The target is a bacterial ester cyclase.

Target sequence: MPEADNQAILIHFIEQIWNQGNFDDVESVVAPRYTIHRDPGDPWEGQTLDRETFKKRVLYSRTAFPDLRFIIEEVVAAAGKVAIGWYFTGTHRGDLPGVPASGQKINMPGLTIYYFNQGQISGHWQVIDRLGFLAQVGLLGNL

Starting minibinder sequence: ESLDEFIEEIKETAREQVEKIYDDSDDDDKELPVPFKVKVEYDPETDSYIVTVTWVAVLADADDDDVDDLSVDNADDYDGAFVLRQVYEYPLNQ

Co-folded model of the target and the binder:
């Protein structure tokens, strides 16, 4: 029962906040402190964010990819966590650290483990196909 | 569409994103400052304008007295403001 509730909260979070840019429910689904435990290349890696900074992080990503879409492909909910395997699409229109806007349409898989505290998302552990992303935006040289 | 119309669509999309962040109530009269800076450069290699749109998002309460003076160039002086940038290509041979 708690695991099914957490899964439903996460699916809502992905669709409304990330895919739609609708922040109306941030205070209900995101914990007051949100820790990024691992996310190589993320400017906020290792930090604990308040909700204001969490919103900045989402806006930063949605500015880099204004048409971004996360598609959830796999879900495992257990032990106060929800892990998702996802597929991402977007057009790279904004700068990212070390990666100037390229105009390229990109796609990549990733895997995120979301932590829950009392029915709210309190952080994540994430890896993405960063090599594939860099290749698509032309930063791996003459491959 | 004209270059001016293209630029105004980019600005409107940015305003809508800011409104989604701050519109968590029924206060439809709230005006949010979204200052813009636009740079247009011609690229002869591609026969295109390269359009850079920079703007400031303020995630803090809009009651801050100092936001009337907010600009792209002074955004670092404001807590809760940050600068965002997008680059587009506008081809002339289409």
């Amino acid at each position: 029962m708690p695991e099914a509730d957490n899964q439903a909260i996460l699916i809502h979070f992905i669709e409304q906040i990330w895919n739609q840019g609708n922040f109306d429910d941030v205070e209900s689904v995101v914990a007051p402190r949100y820790t990024i435990h691992r996310d190589p290349g993320d400017p906020w890696e290792g930090q604990t964010l308040d909700r204001e900074t969490f919103k900045k992080r989402v806006l930063y990503s949605r500015t880099a990819f204004p048409d971004l879409r996360f598609i959830i492909e796999e879900v495992v909910a257990a032990a106060g966590k929800v892990a998702i395997g996802w597929y991402f699409t977007g057009t790279h229109r904004g700068d990212l650290p070390g990666v100037p806007a390229s105009g390229q349409k990109i796609n990549m898989p990733g895997l995120t483990i979301y932590y829950f505290n009392q029915g709210q998302i309190s952080g994540h552990w994430q890896v993405i196909d960063r090599l594939g992303f860099l290749a698509q935006v032309g930063l791996l040289g003459n491959l | 569409e004209s270059l001016d119309e293209f630029i105004e669509e980019i600005k409107e999309t940015a305003r809508e994103q800011v409104e989604k962040i701050y519109d968590d109530s029924d206060d439809d009269d709230k005006e949010l400052p979204v200052p813009f800076k636009v740079k247009v450069e011609y690229d002869p290699e591609t026969d295109s304008y390269i359009v850079t749109v920079t703007w400031v998002a303020v995630l803090a309460d809009a009651d801050d007295d100092d936001v009337d003076d907010l600009s792209v160039d002074n955004a670092d002086d404001y807590d809760g403001a940050f600068v965002l940038r997008q680059v587009y290509e506008y081809p002339l041979n289409q």

All structures and outcomes described here are computed predictions, and none has been checked by experiment.

Carrying Lys20 to Ser, Leu59 to His and Gln86 to Met, the binder is predicted to be greatly impaired in binding relative to the starting design. Originally, binder Lys20 hydrogen-bonds to the backbone of target Gln20, binder Leu59 rests against target Glu52, Lys55 and Lys56, and binder Gln86 hydrogen-bonds to the backbone of target Thr63. The variant cannot be placed reliably on the target, and with three sites changed, no single mutation can be blamed.

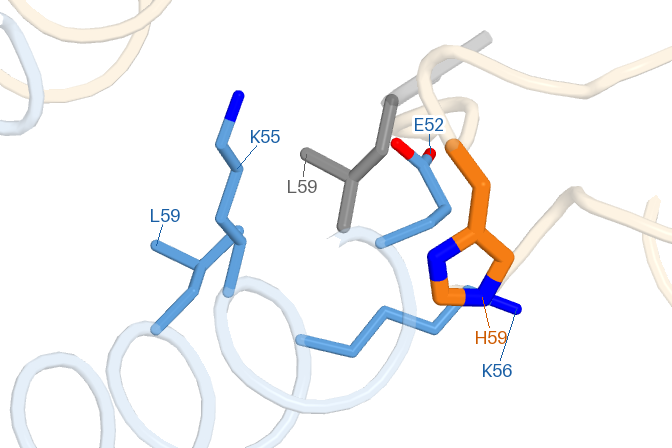
Binder Leu59 to His, laid onto the earlier pose near target Glu52, Lys55, Lys56 and Leu59, with the old side chain gray, the new one orange and target residues blue. In every panel, a dashed line is a polar contact in that particular model; the description keeps to bonds found in a majority of the models.

The predicted outcome for Gln86 to Val, compared with the running best (still the starting design), is a large loss of binding. On the binder's third strand, Gln86 lies against target Thr63 and Arg93 as well as making its hydrogen bond. Valine has no polar side-chain group to make that bond, which may matter in this setting, but no dependable pose emerges to confirm it.

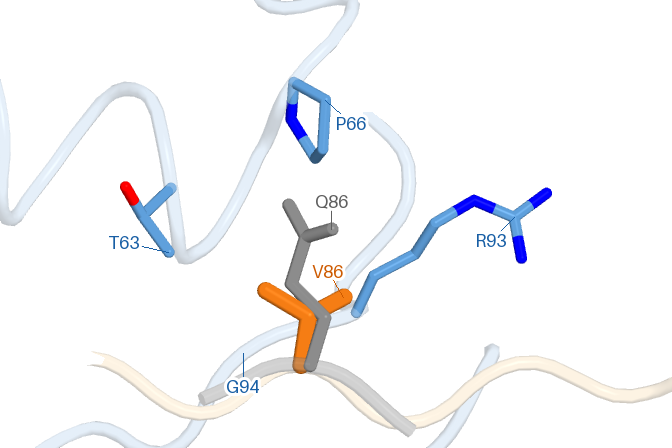
Binder Gln86 to Val, with target Thr63, Pro66, Arg93 and Gly94.

For Lys20 to Ile together with Ile21 to Tyr, predicted binding is far lower. On the binder's first helix, Lys20 touches target Gln20 and Gly21, while Ile21 nestles against target Phe23, Lys55 and Leu59. The variant's position on the target is uncertain. Losing lysine's hydrogen bond or crowding the patch with an aromatic ring could each contribute.

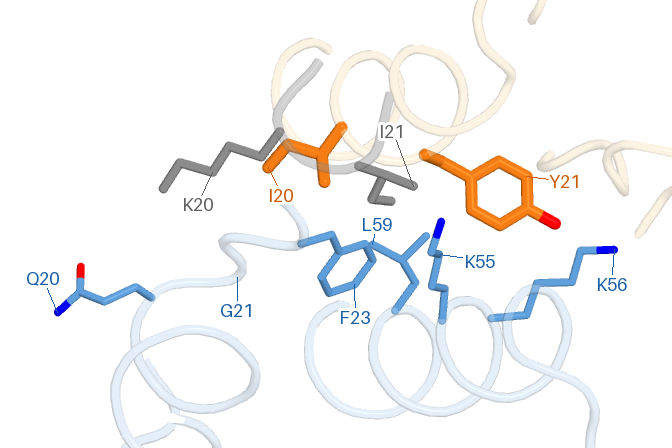
Binder Ile21 to Tyr and Lys20 to Ile, with target Gln20, Gly21, Phe23, Lys55, Lys56 and Leu59.

With Gln86 to Gly, the binder is expected to bind much more weakly than the running best, and it has no reliable pose. Glycine removes the side chain that meets target Thr63 and Arg93. It also favors strands poorly, so the binder's own structure may suffer.

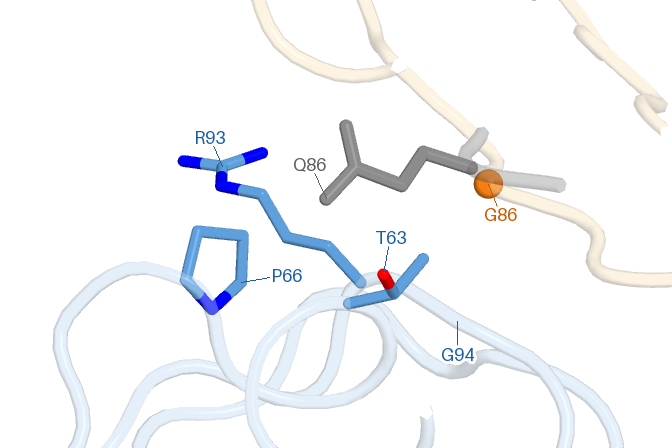
Binder Gln86 to Gly, with target Thr63, Pro66, Arg93 and Gly94.

The modelled result for Arg85 to Tyr, set against the running best, is a heavy loss of binding. Binder Arg85 forms a salt bridge with Asp95 in a target loop. Uncharged tyrosine cannot replace that pairing, a plausible reason why no convincing complex appears.

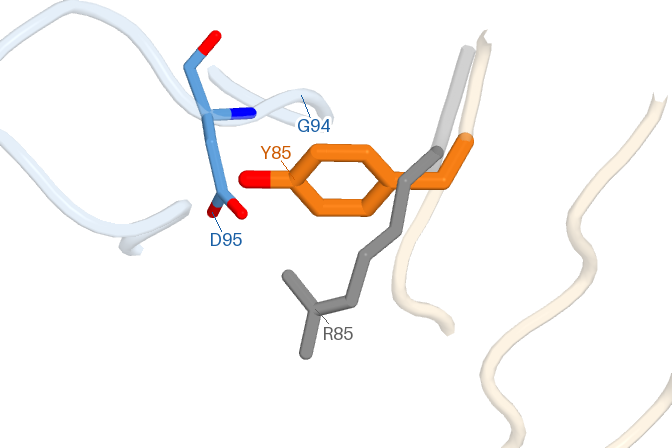
Binder Arg85 to Tyr, laid onto the earlier pose near target Gly94 and Asp95.

For Ala81 to Leu with Val87 to Asn, computed binding is sharply lower. Binder Ala81 sits in a loop with no lasting target contact, whereas Val87 touches target Ala101 and makes a backbone-to-backbone hydrogen bond with target Arg93. Asparagine is more polar and less suited to a strand, so it might disturb both interactions. However, the pose is unresolved, and Leu81 may share the responsibility.

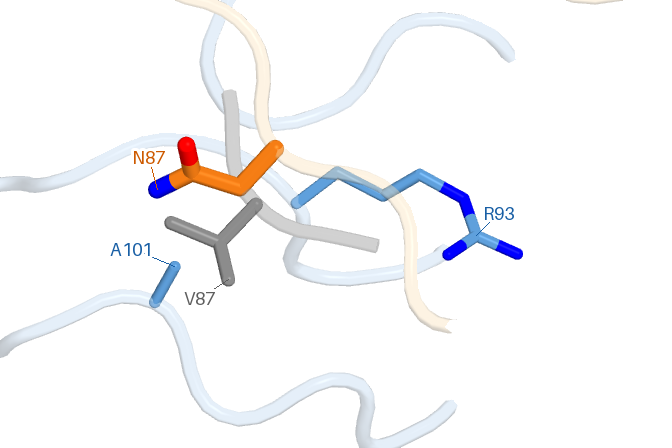
Binder Val87 to Asn, laid onto the earlier pose near target Arg93 and Ala101.

Carrying Ile21 to Val, the binder is predicted to improve on the running best. Valine, one carbon smaller, keeps the contacts with target Phe23 and Leu59 and gives up the one with Lys55. A compact hydrophobic side chain may let the helix settle more comfortably on this patch. This design becomes the running best.

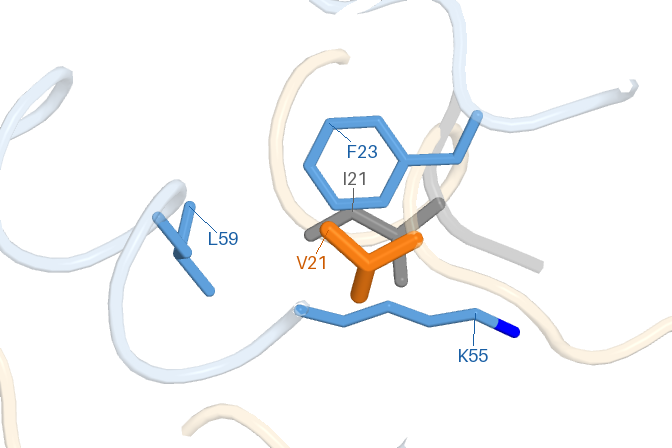
Binder Ile21 to Val, with target Phe23, Lys55 and Leu59.

The computed outcome for Gln86 to Val, now made on the running best that contains Val21, is a large loss of binding. As before, glutamine's hydrogen bond to target Thr63 is no longer possible and the binder has no trustworthy placement. The improved helix is evidently not enough to accommodate this mutation.

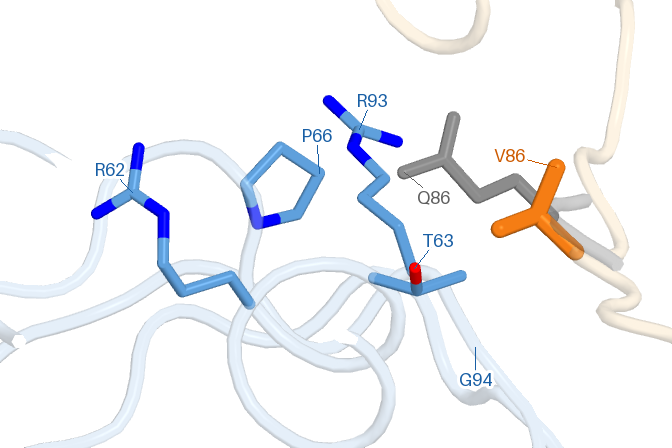
Binder Gln86 to Val, with target Arg62, Thr63, Pro66, Arg93 and Gly94.

For Pro33 to Lys together with Gln86 to Val, predicted binding is higher. Val86 now lies against target Thr63 and Arg93 without glutamine's hydrogen bond. Elsewhere, the backbone of binder Val21 hydrogen-bonds to target Lys55, binder Tyr22 meets target Lys56, and binder Leu84 reaches target Tyr60, while binder Leu59 leaves target Lys56.

Only Lys33 separates this design from the previous one, yet neither proline nor lysine makes a steady target contact there. Replacing proline may relax the binder's first strand and shift how the binder sits. Lys33 is not tested alone, so whether Val86 helps or is merely tolerated remains open. Both are carried forward.

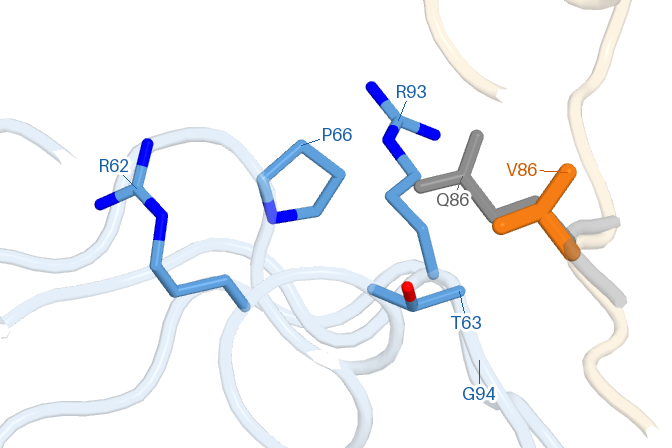
Binder Gln86 to Val, with target Arg62, Thr63, Pro66, Arg93 and Gly94.

With Gln17 to Asn, the binder is expected to bind better than the running best. Both side chains reach from the binder's first helix to target Leu59. The shorter amide may fit more neatly, although the contacts show no difference that explains the gain. Asn17 is kept.

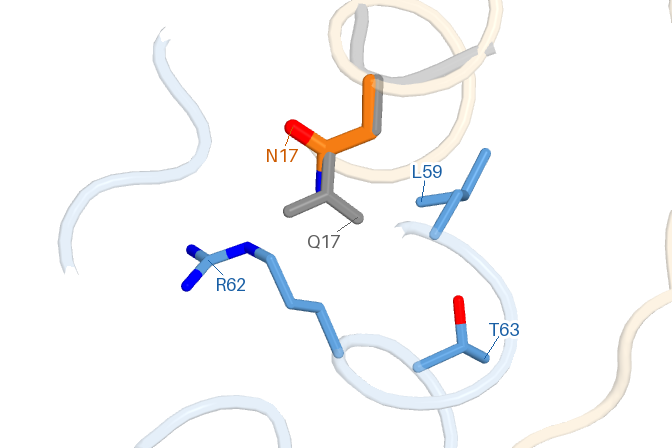
Binder Gln17 to Asn, with target Leu59, Arg62 and Thr63.

The predicted result for Tyr88 to Lys, relative to the running best, is a loss of binding. Either binder residue touches target Arg93, but the chemistry differs. An aromatic ring offers arginine a broad, favorable face, whereas lysine brings a second positive charge, which probably accounts for the decline. Tyr88 stays.

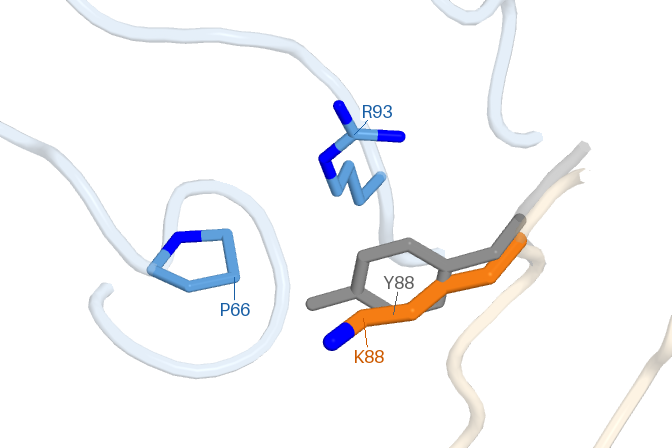
Binder Tyr88 to Lys, with target Pro66 and Arg93.

For Lys20 to Tyr, modelled binding is far lower. By this stage binder Lys20 only grazes target Gly21, Phe23 and Lys55, yet the tyrosine variant has no credible pose. Such light contacts do not explain so large an effect, though a rigid ring may fit poorly where a flexible lysine can bend aside.

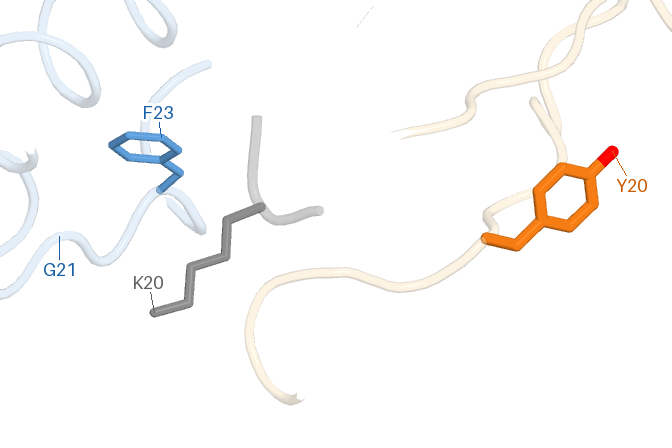
Binder Lys20 to Tyr, laid onto the earlier pose near target Gly21 and Phe23.

Carrying Pro35 to Ser, Trp55 to Ser and Ala57 to His, the binder is predicted to be severely impaired against the running best. Binder position 35 stays clear of the target, Ser55 loses tryptophan's contact with target Thr63, and His57 only brushes target Lys56 and Leu59. Binder Asn17 also leaves target Leu59. New packing of binder Phe82 on target Trp44 and binder Arg85 on target Asp95 does not make up the difference. Removing the large ring is a likely cause, but this design cannot isolate it.

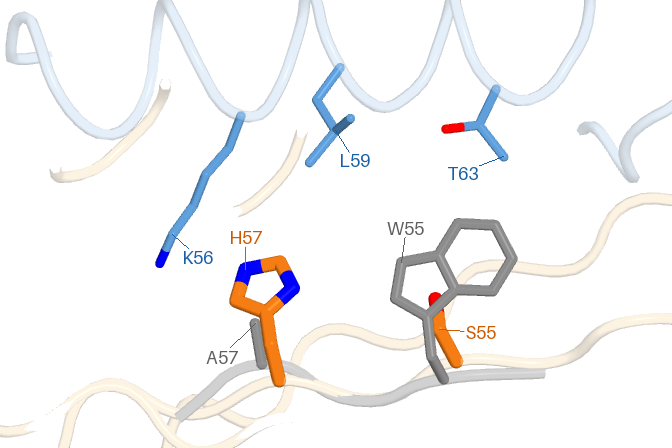
Binder Trp55 to Ser and Ala57 to His, with target Lys56, Leu59 and Thr63.

The expected binding outcome for Val38 to Thr, next to the running best, is a wash. The two side chains are similar in shape, and neither makes a lasting target contact from the binder's first strand. The added hydroxyl seems to matter little, and Val38 is retained.

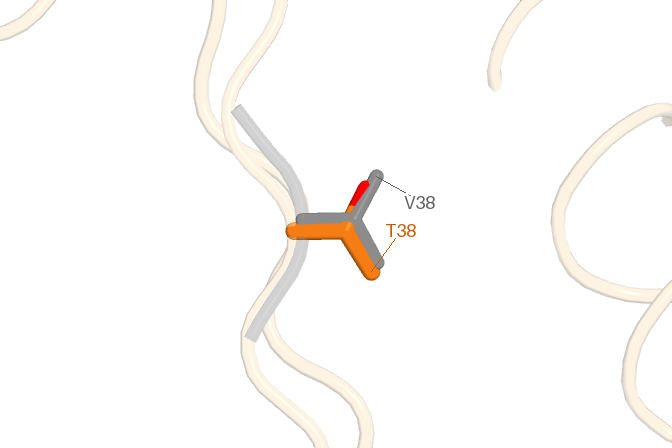
Binder Val38 to Thr, with no target residue close enough to be drawn.

For Asp23 to Ala, Pro35 to Ser and Glu89 to Asp, predicted binding is higher. Binder positions 23 and 35 have no steady target contact before or after. Asp89, however, forms a salt bridge with target Arg93 that the longer glutamate did not, and binder Ser25 gains a hydrogen bond to target Glu52. The salt bridge is an appealing explanation, but alanine could also steady the helix and serine could ease the strand. All three mutations pass into the running best.

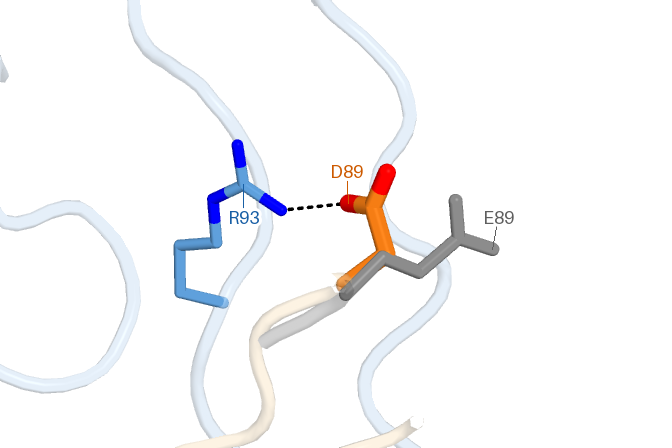
Binder Glu89 to Asp, with target Arg93.

With Leu84 to Val, the binder is computed to bind much more weakly than the running best. Leucine spans Leu59, Tyr60 and Thr63 on a target helix, while valine reaches only Thr63, and binder Trp55 loses its own contact with that threonine. Binder Phe82 picks up target Leu59 and binder Arg85 gains a backbone hydrogen bond with target Asp95, but these appear to be poor substitutes for leucine's reach.

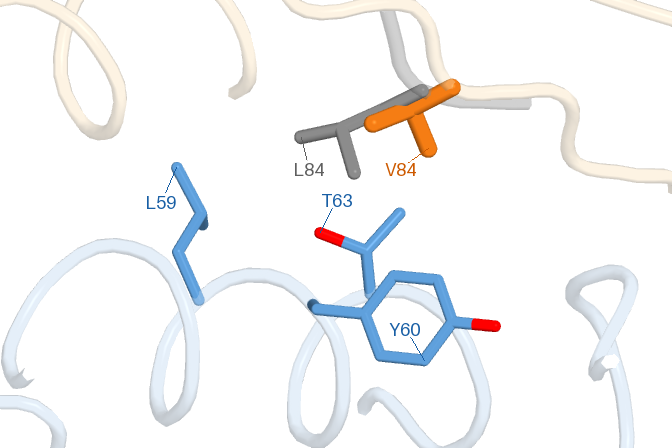
Binder Leu84 to Val, with target Leu59, Tyr60 and Thr63.

The predicted outcome for Val21 to Ile, compared with the running best, is a loss of binding. Restoring isoleucine keeps the interactions with target Lys55 and Leu59 but trades Phe23 for Lys56. Binder Tyr22 loses its packing and hydrogen bond with target Lys56, and binder Ser25 loses its bond to target Glu52. The extra carbon seems to nudge the helix out of place, consistent with the earlier preference for valine.

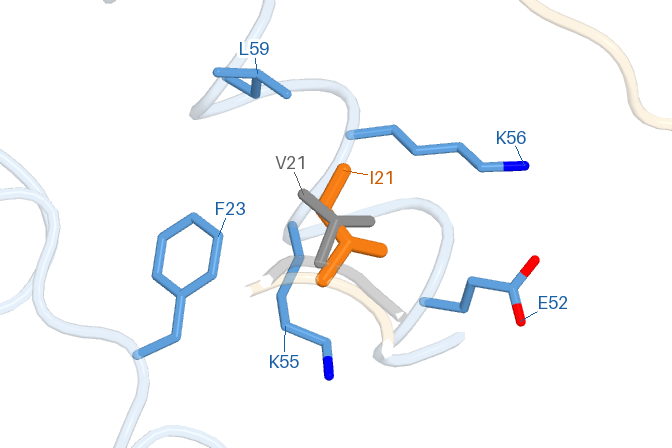
Binder Val21 to Ile, with target Phe23, Glu52, Lys55, Lys56 and Leu59.

For Trp55 to Phe, modelled binding is much lower. Phenylalanine still touches target Thr63, and binder Phe82 gains a contact with target Leu59, but the hydrogen bond from binder Ser25 to target Glu52 disappears. These changes only partly explain the size of the drop. Tryptophan's larger ring may also support the surrounding binder structure, which would fit the poor result of the design containing Ser55.

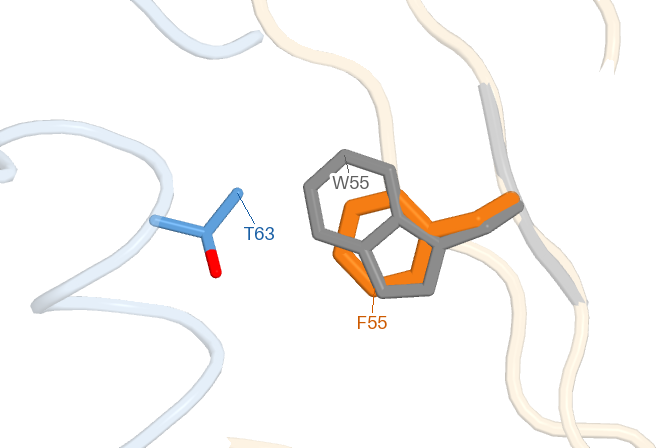
Binder Trp55 to Phe, with target Thr63.

The best design overall combines Gln17 to Asn, Ile21 to Val, Asp23 to Ala, Pro33 to Lys, Pro35 to Ser, Gln86 to Val and Glu89 to Asp. It is predicted to bind far better than the starting design, and its interface is modelled with confidence.

Final sequence: ESLDEFIEEIKETARENVEKVYADSDDDDKELKVSFKVKVEYDPETDSYIVTVTWVAVLADADDDDVDDLSVDNADDYDGAFVLRVVYDYPLNQ

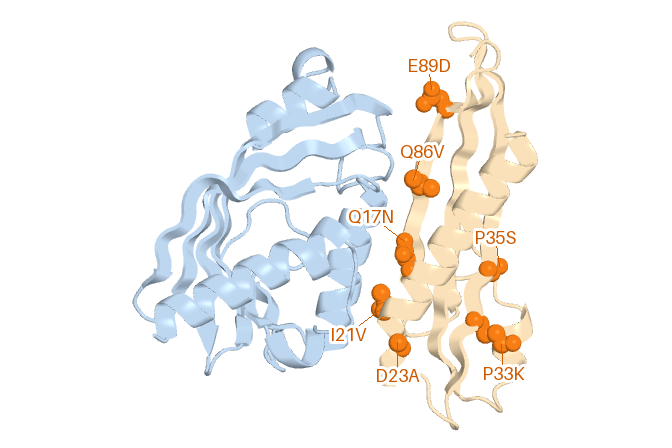
The whole final complex, with the target pale blue, the binder pale orange and the side chains that differ from the start as orange spheres.

On the target's helical surface, the predictions favor closely sized side chains. Binder position 21 does best as a compact valine against target Phe23, Lys55 and Leu59, and position 17 prefers asparagine to glutamine. Position 84 calls for leucine's reach across target Leu59, Tyr60 and Thr63, and position 55 for a full tryptophan beside Thr63. Around these, binder Tyr22, Asp24 and Ser25 make polar interactions with target Lys56, Lys55 and Glu52 respectively, and binder Phe82 rests on target Lys56.

Along the target loop containing Arg93 and Asp95, the predictions favor a strand with complementary chemistry: positive Arg85 for target Asp95, aromatic Tyr88 and acidic Asp89 for target Arg93, and Val87 pairing with the loop's backbone. They disfavor tyrosine at binder position 20 or 85, lysine at 88, glycine at 86, and smaller side chains at 55 or 84. Val86 is favored only in the company of Lys33, so a mutation at this interface is best judged together with the rest of the binder, including residues that do not touch the target.